A glutamate on one helix of tubulin-specific chaperone A from Meyerozyma sat in the middle of the site, touched by three heavy-chain residues of the starting antibody Fv. More acidic residues surrounded it, with hydrophobic and basic patches nearby. Every structure and binding outcome described here was computed rather than measured.

Target sequence: MAPTKLEIKVNVVKRLLKESKLYDEEASDQEKALSDMKERHEDPYLIHKQEVLLKEAQMMITEIRKKVEDQRTNLAKYLDNYDGDEDTSEARALIGVN

Starting Fv: VH: QVQLQQSDAELVKPGASVKISCKASGYTFTSSPIHWAKQKPEQGLEWIGYIKSRKGTTKYNEKFKGKATLTADKSSSTAYMQLNSLTSEDSAVYFCKRGLLGHWGQGTTLTVSS VL: DIQMTQSPASLSVSVGETVTITCRASENILNTLAWYQQKQGKSPQLLVYAANRLADGVPSRFSGSGSGTQYSLKINSLQSEDFGSYYCQHSFGDPWTFGGGTRLEIK

This is the structural model for those sequences.
Amino acid sequence: MAPTKLEIKVNVVKRLLKESKLYDEEASDQEKALSDMKERHEDPYLIHKQEVLLKEAQMMITEIRKKVEDQRTNLAKYLDNYDGDEDTSEARALIGVN
Amino acid sequence: QVQLQQSDAELVKPGASVKISCKASGYTFTSSPIHWAKQKPEQGLEWIGYIKSRKGTTKYNEKFKGKATLTADKSSSTAYMQLNSLTSEDSAVYFCKRGLLGHWGQGTTLTVSS
Amino acid sequence: DIQMTQSPASLSVSVGETVTITCRASENILNTLAWYQQKQGKSPQLLVYAANRLADGVPSRFSGSGSGTQYSLKINSLQSEDFGSYYCQHSFGDPWTFGGGTRLEIK
Repeated sequence: MAPTKLEIKVNVVKRLLKESKLYDEEASDQEKALSDMKERHEDPYLIHKQEVLLKEAQMMITEIRKKVEDQRTNLAKYLDNYDGDEDTSEARALIGVN
Repeated sequence: QVQLQQSDAELVKPGASVKISCKASGYTFTSSPIHWAKQKPEQGLEWIGYIKSRKGTTKYNEKFKGKATLTADKSSSTAYMQLNSLTSEDSAVYFCKRGLLGHWGQGTTLTVSS
Repeated sequence: DIQMTQSPASLSVSVGETVTITCRASENILNTLAWYQQKQGKSPQLLVYAANRLADGVPSRFSGSGSGTQYSLKINSLQSEDFGSYYCQHSFGDPWTFGGGTRLEIK
């Protein structure tokens, strides 16, 4: 069965939130690793390499968060004018809970 | 430099299990997940799953649930993939990869021969 | 699952030519697309991420473009080291599927 327009917009937001969570968790793990390395006074070269990895993760987070907000807004606007008979409870939860 | 060193090629019989290793160096092992992929010459690449190195959290492609089991050993900075109940369809090169933009391991060739 | 259809499957070209490889997604993937190069007997190497961002150290003769469901990798003025296989992959939620690949050979 082909997905409805509502289903498509809901699935887009869900996929982006899942990706965002993955990136957030990676960045958090890298921040912890970097903090621990600095506390142990590890080799500055190794600390620098870890900082590069953190910056890569942060760049991905910035991009994905912008996409999440854009698509959450898109879903909200779609719901404002929605007059069909599909269940919208999941969609409304996605735009109202963060 | 970031390096992922995988275990040597394996030749095994159908029905056996194998455990492929992926040893990380040049970065903090717990700071990034390890992804695994399968490559067959004529079927290209398939994503198998990932393991988050710090907590051991896994996610699998549905196609590989029950076939692959991902684990990690923080003390040795090594991720593992166990493949069970091997058949000729499991013959492939298997890669590990650090995170989304990271380096790939060199690959481990698995040959399942009757 | 999102299917990735890559074309052509293979291509014979000469050094100095310009080539374009395409990848079509079964749904909008919002530019969450990477391109990889794989030399024979080697592991894949990242060329492009986020559809159009060049990875560090990748020559500027490579470029990515596209949006929605249709994406392309372009190689200008092809060099001898560019021969090998190319794969696209989306990262718009699991499973992260790959295109079928394009083998780029010397004519």

Numbering runs sequentially along each chain, not by an antibody scheme. Antibody residues are marked VH or VL, and unmarked residues belong to the target. The central glutamate, E26, initially met VH S32, VH P33 and VH R98, while VL lay over R15, L16 and K67. Each design was built on the baseline, meaning the best sequence so far, and compared with it.

The first design combined VH P33->A, VH Y50->Q and VL S91->L, and predicted affinity fell. The VH changes removed packing against E26 and L22. The pose shifted, with VL L91 resting on A93, outside the original site, and VH S32 and VH R98 both lost hold of E26. The starting Fv remained the baseline.

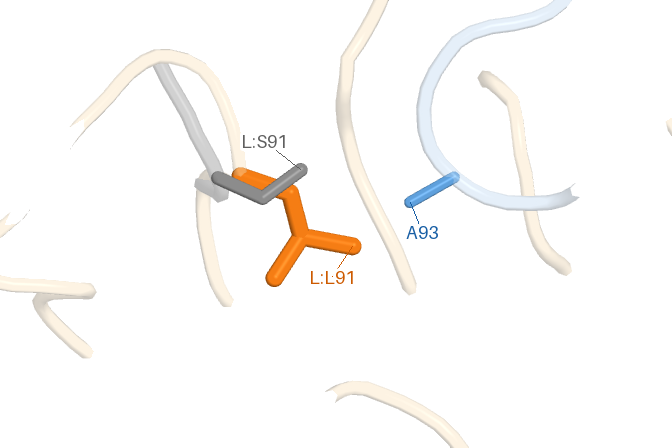
VL S91->L near A93, with the old binder laid onto the new pose, the old side chain in gray, the new one in orange and target residues in blue. Here and below, any dashes link polar atoms that lie close in one sampled model; the description keeps to bonds found in a majority of the models.

A design with VH S32->R, VH P33->Y and VL L30->E scored far below the baseline. VH S32 had hydrogen-bonded to E26 and Q30, VH P33 had rested on E26, and VL L30 on L16 and Q71. Crowding in CDR-H1 or a charge beside L16 could be responsible, but no reliable pose emerged to test either idea.

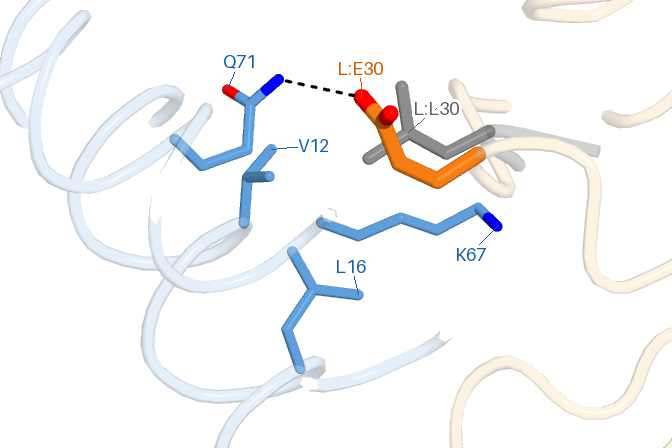
VL L30->E with V12, L16, K67 and Q71.

With VL N31->G alone, in CDR-L1, predicted affinity rose. Asparagine and glycine both only grazed K67, so the contacts do not explain the gain. The glycine entered the baseline.

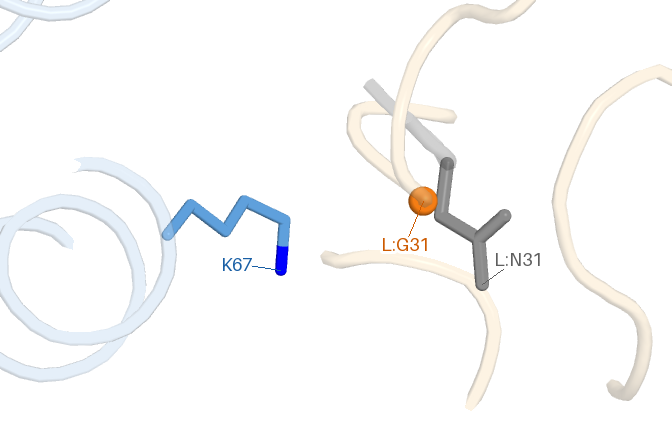
VL N31->G with K67.

VH P33->R, VH K52->R and VH L100->F were together computed to be favorable. Where proline had only leaned on E26, VH R33 formed salt bridges with E25 and E26, lay against L22 and hydrogen-bonded to its backbone. VH R52 kept the lysine's bridge to E25 and added D29, while VH F100 stayed against Y23.

Arginine's broad guanidinium group can span neighboring carboxylates, which plausibly suited this acidic helix and offset the loss of the bridge from VH R98 to E26. All three changes were carried forward.

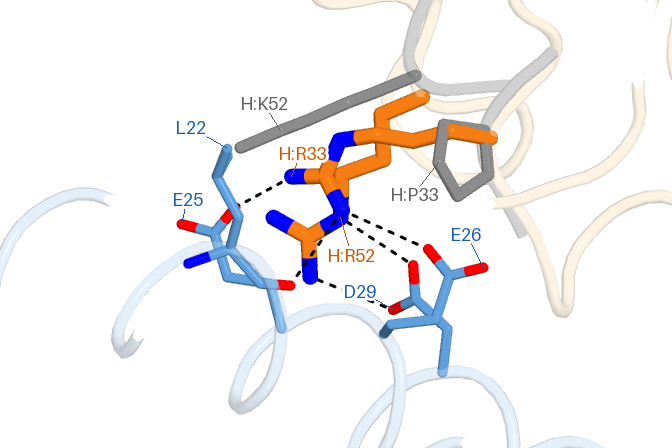
VH P33->R and VH K52->R with L22, E25, E26 and D29.

The design carrying VH S53->P, VH G99->T and VL N52->T was superior by the score. In CDR-H3, VH T99 settled against E26, which glycine had hardly reached, and the neighboring VH F100 and VH L101 gained contacts with E56. The other two changed positions made no lasting target contact.

Meanwhile VL G93 and VL W96 let go of E19, and VL D94 drew near its like charge. A better-seated CDR-H3 may have outweighed these costs, although no change was isolated. This became the baseline.

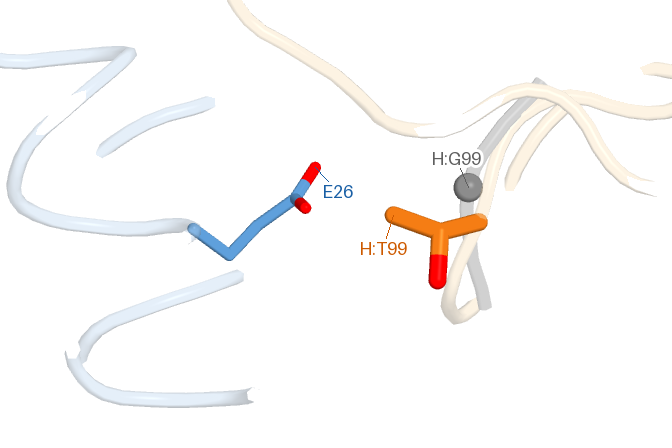
VH G99->T with E26.

After VH R33->V, VH R54->K and VH F100->M, predicted affinity fell sharply. Valine kept a backbone hydrogen bond to E26 but could form no salt bridges. Methionine only brushed Y23, whereas the phenylalanine ring had covered Y23, E26, E56, A57 and M60. Since VH K54 preserved the bridge to D29, the other two changes were the likelier causes.

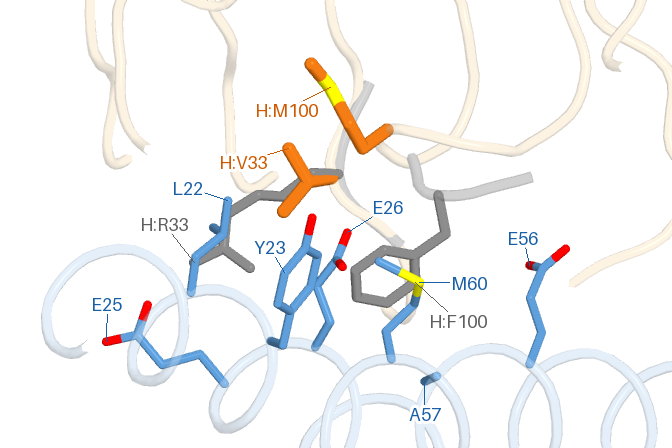
VH R33->V and VH F100->M with L22, Y23, E25, E26, E56, A57 and M60.

The combination of VH Y50->L, VH R52->K and VH R54->Y, all in CDR-H2, was computed to be strongly unfavorable. The original residues had packed against L22 and paired with E25 and D29. The new complex could not be modelled with confidence, leaving the fate of those contacts unknown.

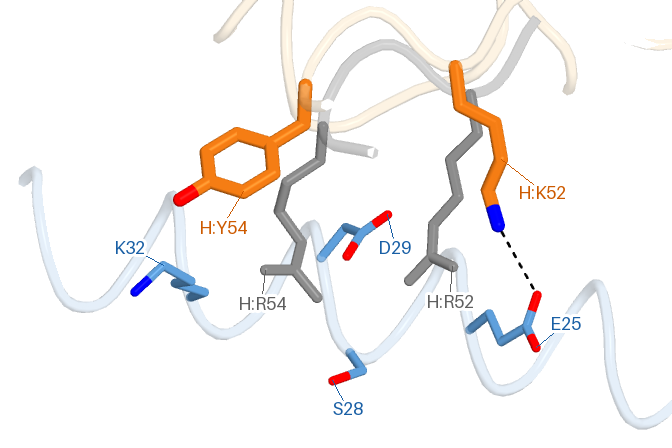
VH R52->K and VH R54->Y with E25, S28, D29 and K32.

VH R52->K, VH F100->L and VL G93->A gave a design far inferior by the score. Lysine reached E25 but not D29, leucine made only glancing contact with Y23 and M60, and VH R33 lost its bridge to E25. VL A93 gained packing on R15, apparently too little to make up for the two VH reversions.

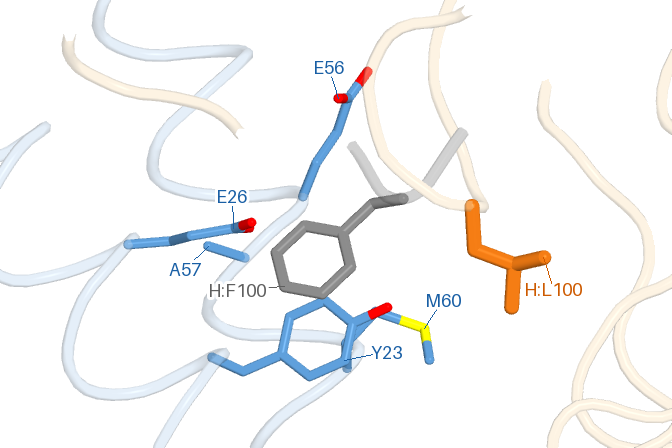
VH F100->L with Y23, E26, E56, A57 and M60.

Predicted affinity dropped steeply with VH G26->Q, VH S31->H, VH R33->K and VL F92->M. The replaced residues included the serine bonded to Q50, the arginine spanning E25 and E26, and the ring lying across V12, R15 and L16. Without a trustworthy pose, the loss could not be traced to any one of them.

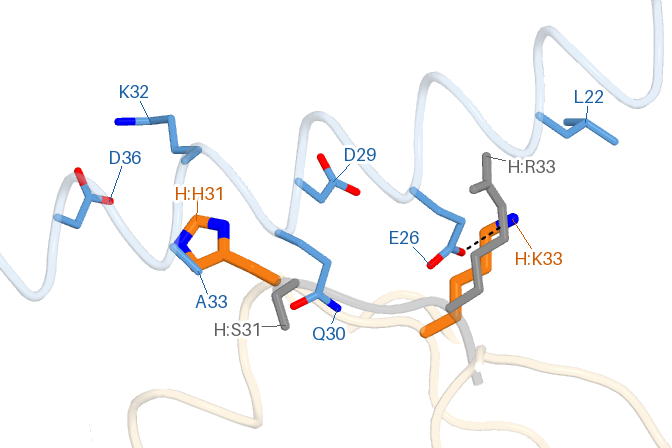
VH S31->H and VH R33->K with L22, E26, D29, Q30, K32, A33 and D36.

Another design brought together VH S32->L, VH R52->N, VH F100->L and VL D94->E, and it scored far below the baseline. VH L32 traded hydrogen bonds to E26 and Q30 for packing on E26 and L53. The short, neutral VH N52 lost both salt bridges, and VH L100 retained only A57. VL E94 paired with K18 but remained close to the like-charged E19. Losses on the VH side probably dominated.

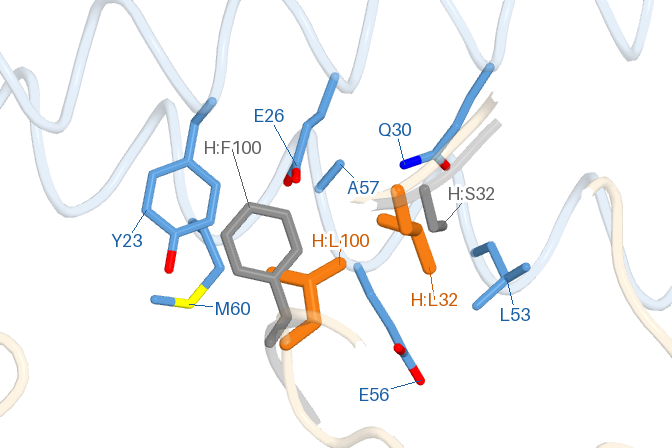
VH F100->L and VH S32->L with Y23, E26, Q30, L53, E56, A57 and M60.

On its own, VH R54->Y was computed to be unfavorable. Tyrosine packed against D29 and K32 but gave up the salt bridge to D29, suggesting that charge mattered more here than added surface. The penalty was milder than when VH Y50->L and VH R52->K had accompanied it, so those changes likely carried a cost too.

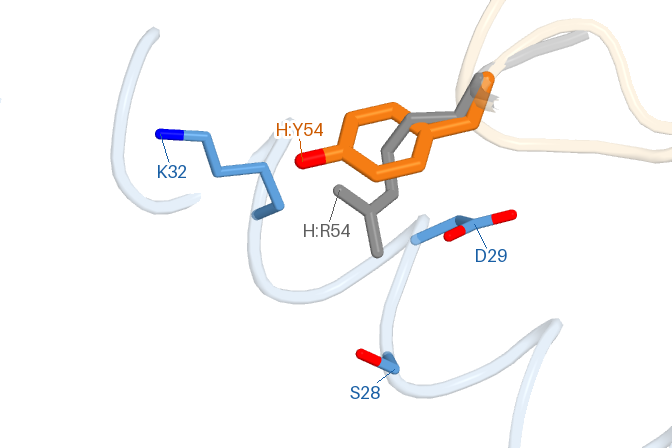
VH R54->Y with S28, D29 and K32.

With VH T28->S, VH Y50->R, VL G31->A and VL W96->L, the design scored above the baseline. VH S28 kept its backbone hydrogen bond to Q50 but lost the threonine's side-chain bond and its packing on A33. VH R50 only skimmed L22, VL A31 only skimmed K67, and VL position 96 stayed clear of the target.

Nearby, VL T32 gained a hydrogen bond to K67, while VH S32 lost one to Q30. These contacts offered no clear reason for the improvement, and all four changes joined the baseline.

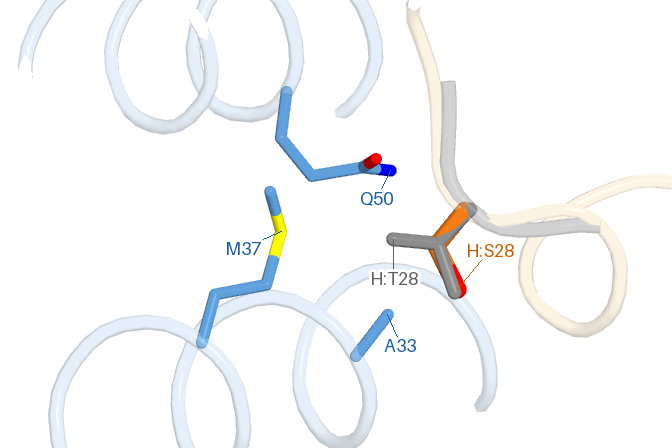
VH T28->S with A33, M37 and Q50.

VH Y27->F, VH R50->N and VH L101->F lowered predicted affinity. VH F27 still lay on L53, VH N50 made no stable contact, and VH F101 extended its packing from E56 to M59 and M60. However, VH S32 switched from E26 to Q30, VH R33 stopped packing on L22, and VL T32 released K67. The larger ring may have gained surface at its neighbors' expense.

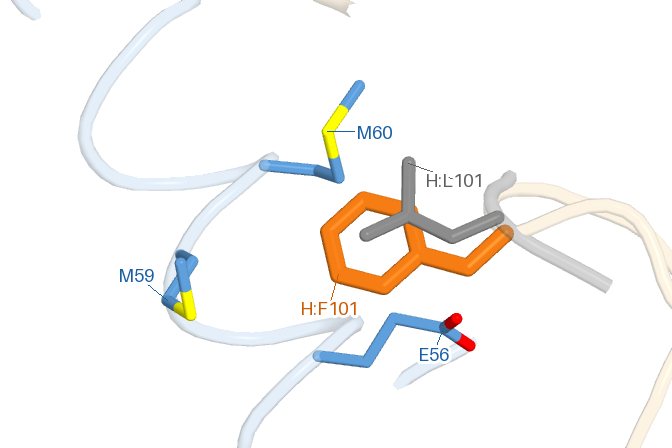
VH L101->F with E56, M59 and M60.

A design bearing VH Y27->M, VH S31->G, VH R54->Q and VL R53->Y proved far inferior by the score. Methionine loosened the packing on L53, glycine lost the hydrogen bonds to Q30 and Q50, and the two arginine replacements erased salt bridges to D29 and E63. VH R33 picked up D29 but left L22. With so many anchors weakened, none could be singled out.

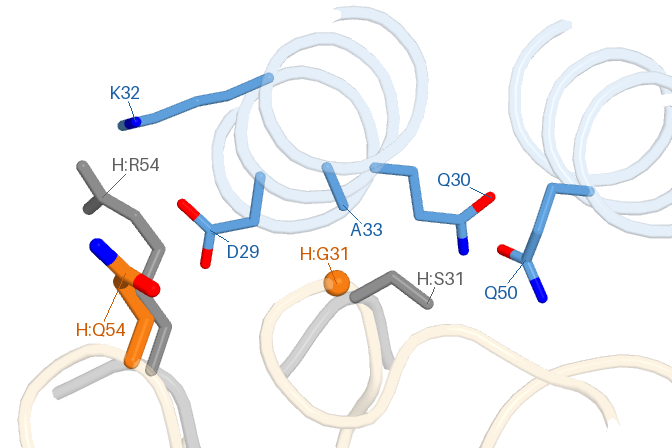
VH S31->G and VH R54->Q with D29, Q30, K32, A33 and Q50.

The single change VH R33->E caused a large fall in predicted affinity. The backbone hydrogen bond to E26 survived, but the L22 contacts and both salt bridges vanished, and the new carboxylate sat beside that of E26. VH R50 found a bridge to E19 without rescuing the design. Lost attraction and added repulsion were the likely explanation.

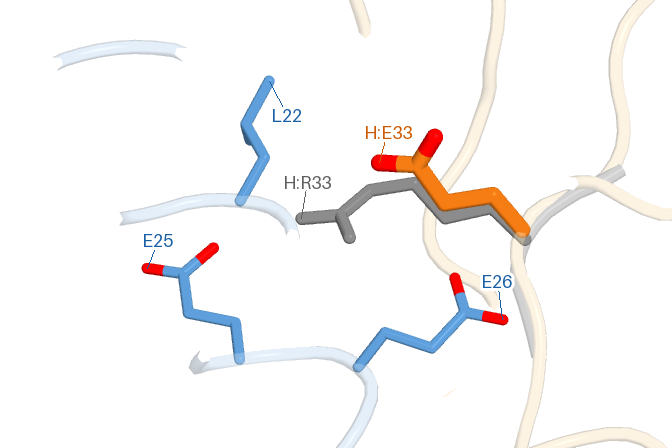
VH R33->E with L22, E25 and E26.

VL G93->D, in CDR-L3, left predicted affinity about level. Glycine had scarcely met R15 and E19, whereas aspartate formed salt bridges with R15 and K18 and approached the negative E19. Attraction and repulsion may have cancelled on this mixed patch, and the baseline kept its glycine.

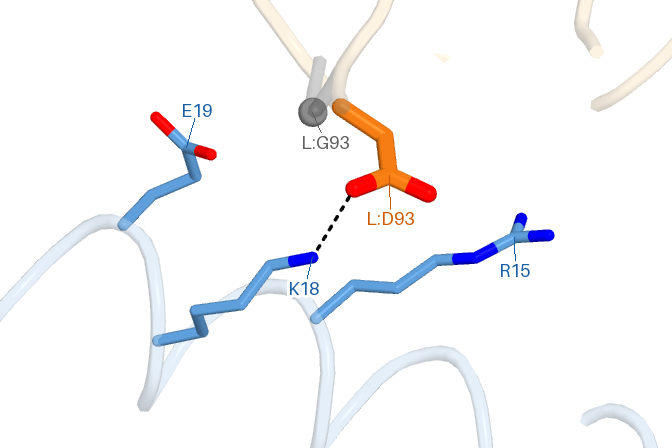
VL G93->D with R15, K18 and E19.

VH S31->T alone scored far below the baseline. Threonine preserved the hydrogen bonds to Q30 and Q50 and added packing on D29, yet VH S32 lost its bond to E26 and VL T32 its bond to K67. The extra methyl group may have nudged the loop out of place, though the contacts only partly explain so large a loss.

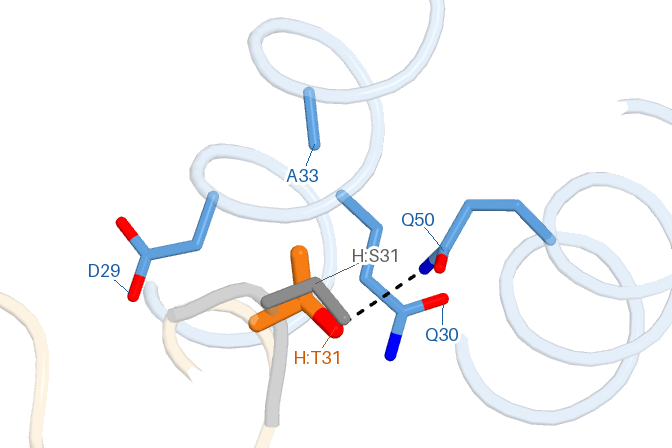
VH S31->T with D29, Q30, A33 and Q50.

The best design overall was therefore the baseline established by VH T28->S, VH Y50->R, VL G31->A and VL W96->L. It also carried VH R33, R52, P53, T99 and F100, along with VL T52. Its interface was modelled with confidence, and its predicted affinity stood far above that of the starting Fv.

Final Fv: VH: QVQLQQSDAELVKPGASVKISCKASGYSFTSSRIHWAKQKPEQGLEWIGRIRPRKGTTKYNEKFKGKATLTADKSSSTAYMQLNSLTSEDSAVYFCKRTFLGHWGQGTTLTVSS VL: DIQMTQSPASLSVSVGETVTITCRASENILATLAWYQQKQGKSPQLLVYAATRLADGVPSRFSGSGSGTQYSLKINSLQSEDFGSYYCQHSFGDPLTFGGGTRLEIK

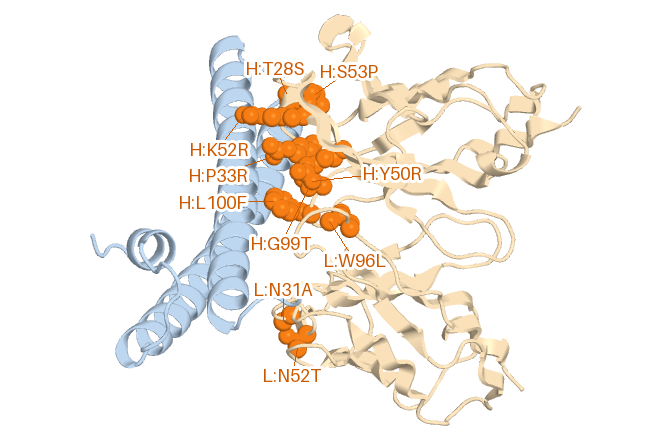
The whole final complex, with the target in pale blue, the binder in pale orange and side chains that differ from the start as orange spheres.

The predictions favored positive charge facing E25, E26 and D29, supplied by arginines at VH 33, 52 and 54. Single changes supported this at VH 33 and 54. They also favored a broad aromatic ring at VH 100, over Y23, A57 and M60, although leucine and methionine were only tested there alongside other changes. Small polar residues suited CDR-H1, with serine at VH 31 bonding to Q30 and Q50 and serine at VH 32 bonding to E26.

Around this core, the best model kept VH Y27 on L53, VH R98 and VH L101 on E56, hydrophobic VL L30 and VL F92 on L16, and VL R53 paired with E63. The predictions argued against an acid at VH 33, an uncharged residue at VH 54 and even modest extra bulk at VH 31. Added contacts brought no predicted benefit when they came with a like charge nearby or cost VH S32 its bond to E26.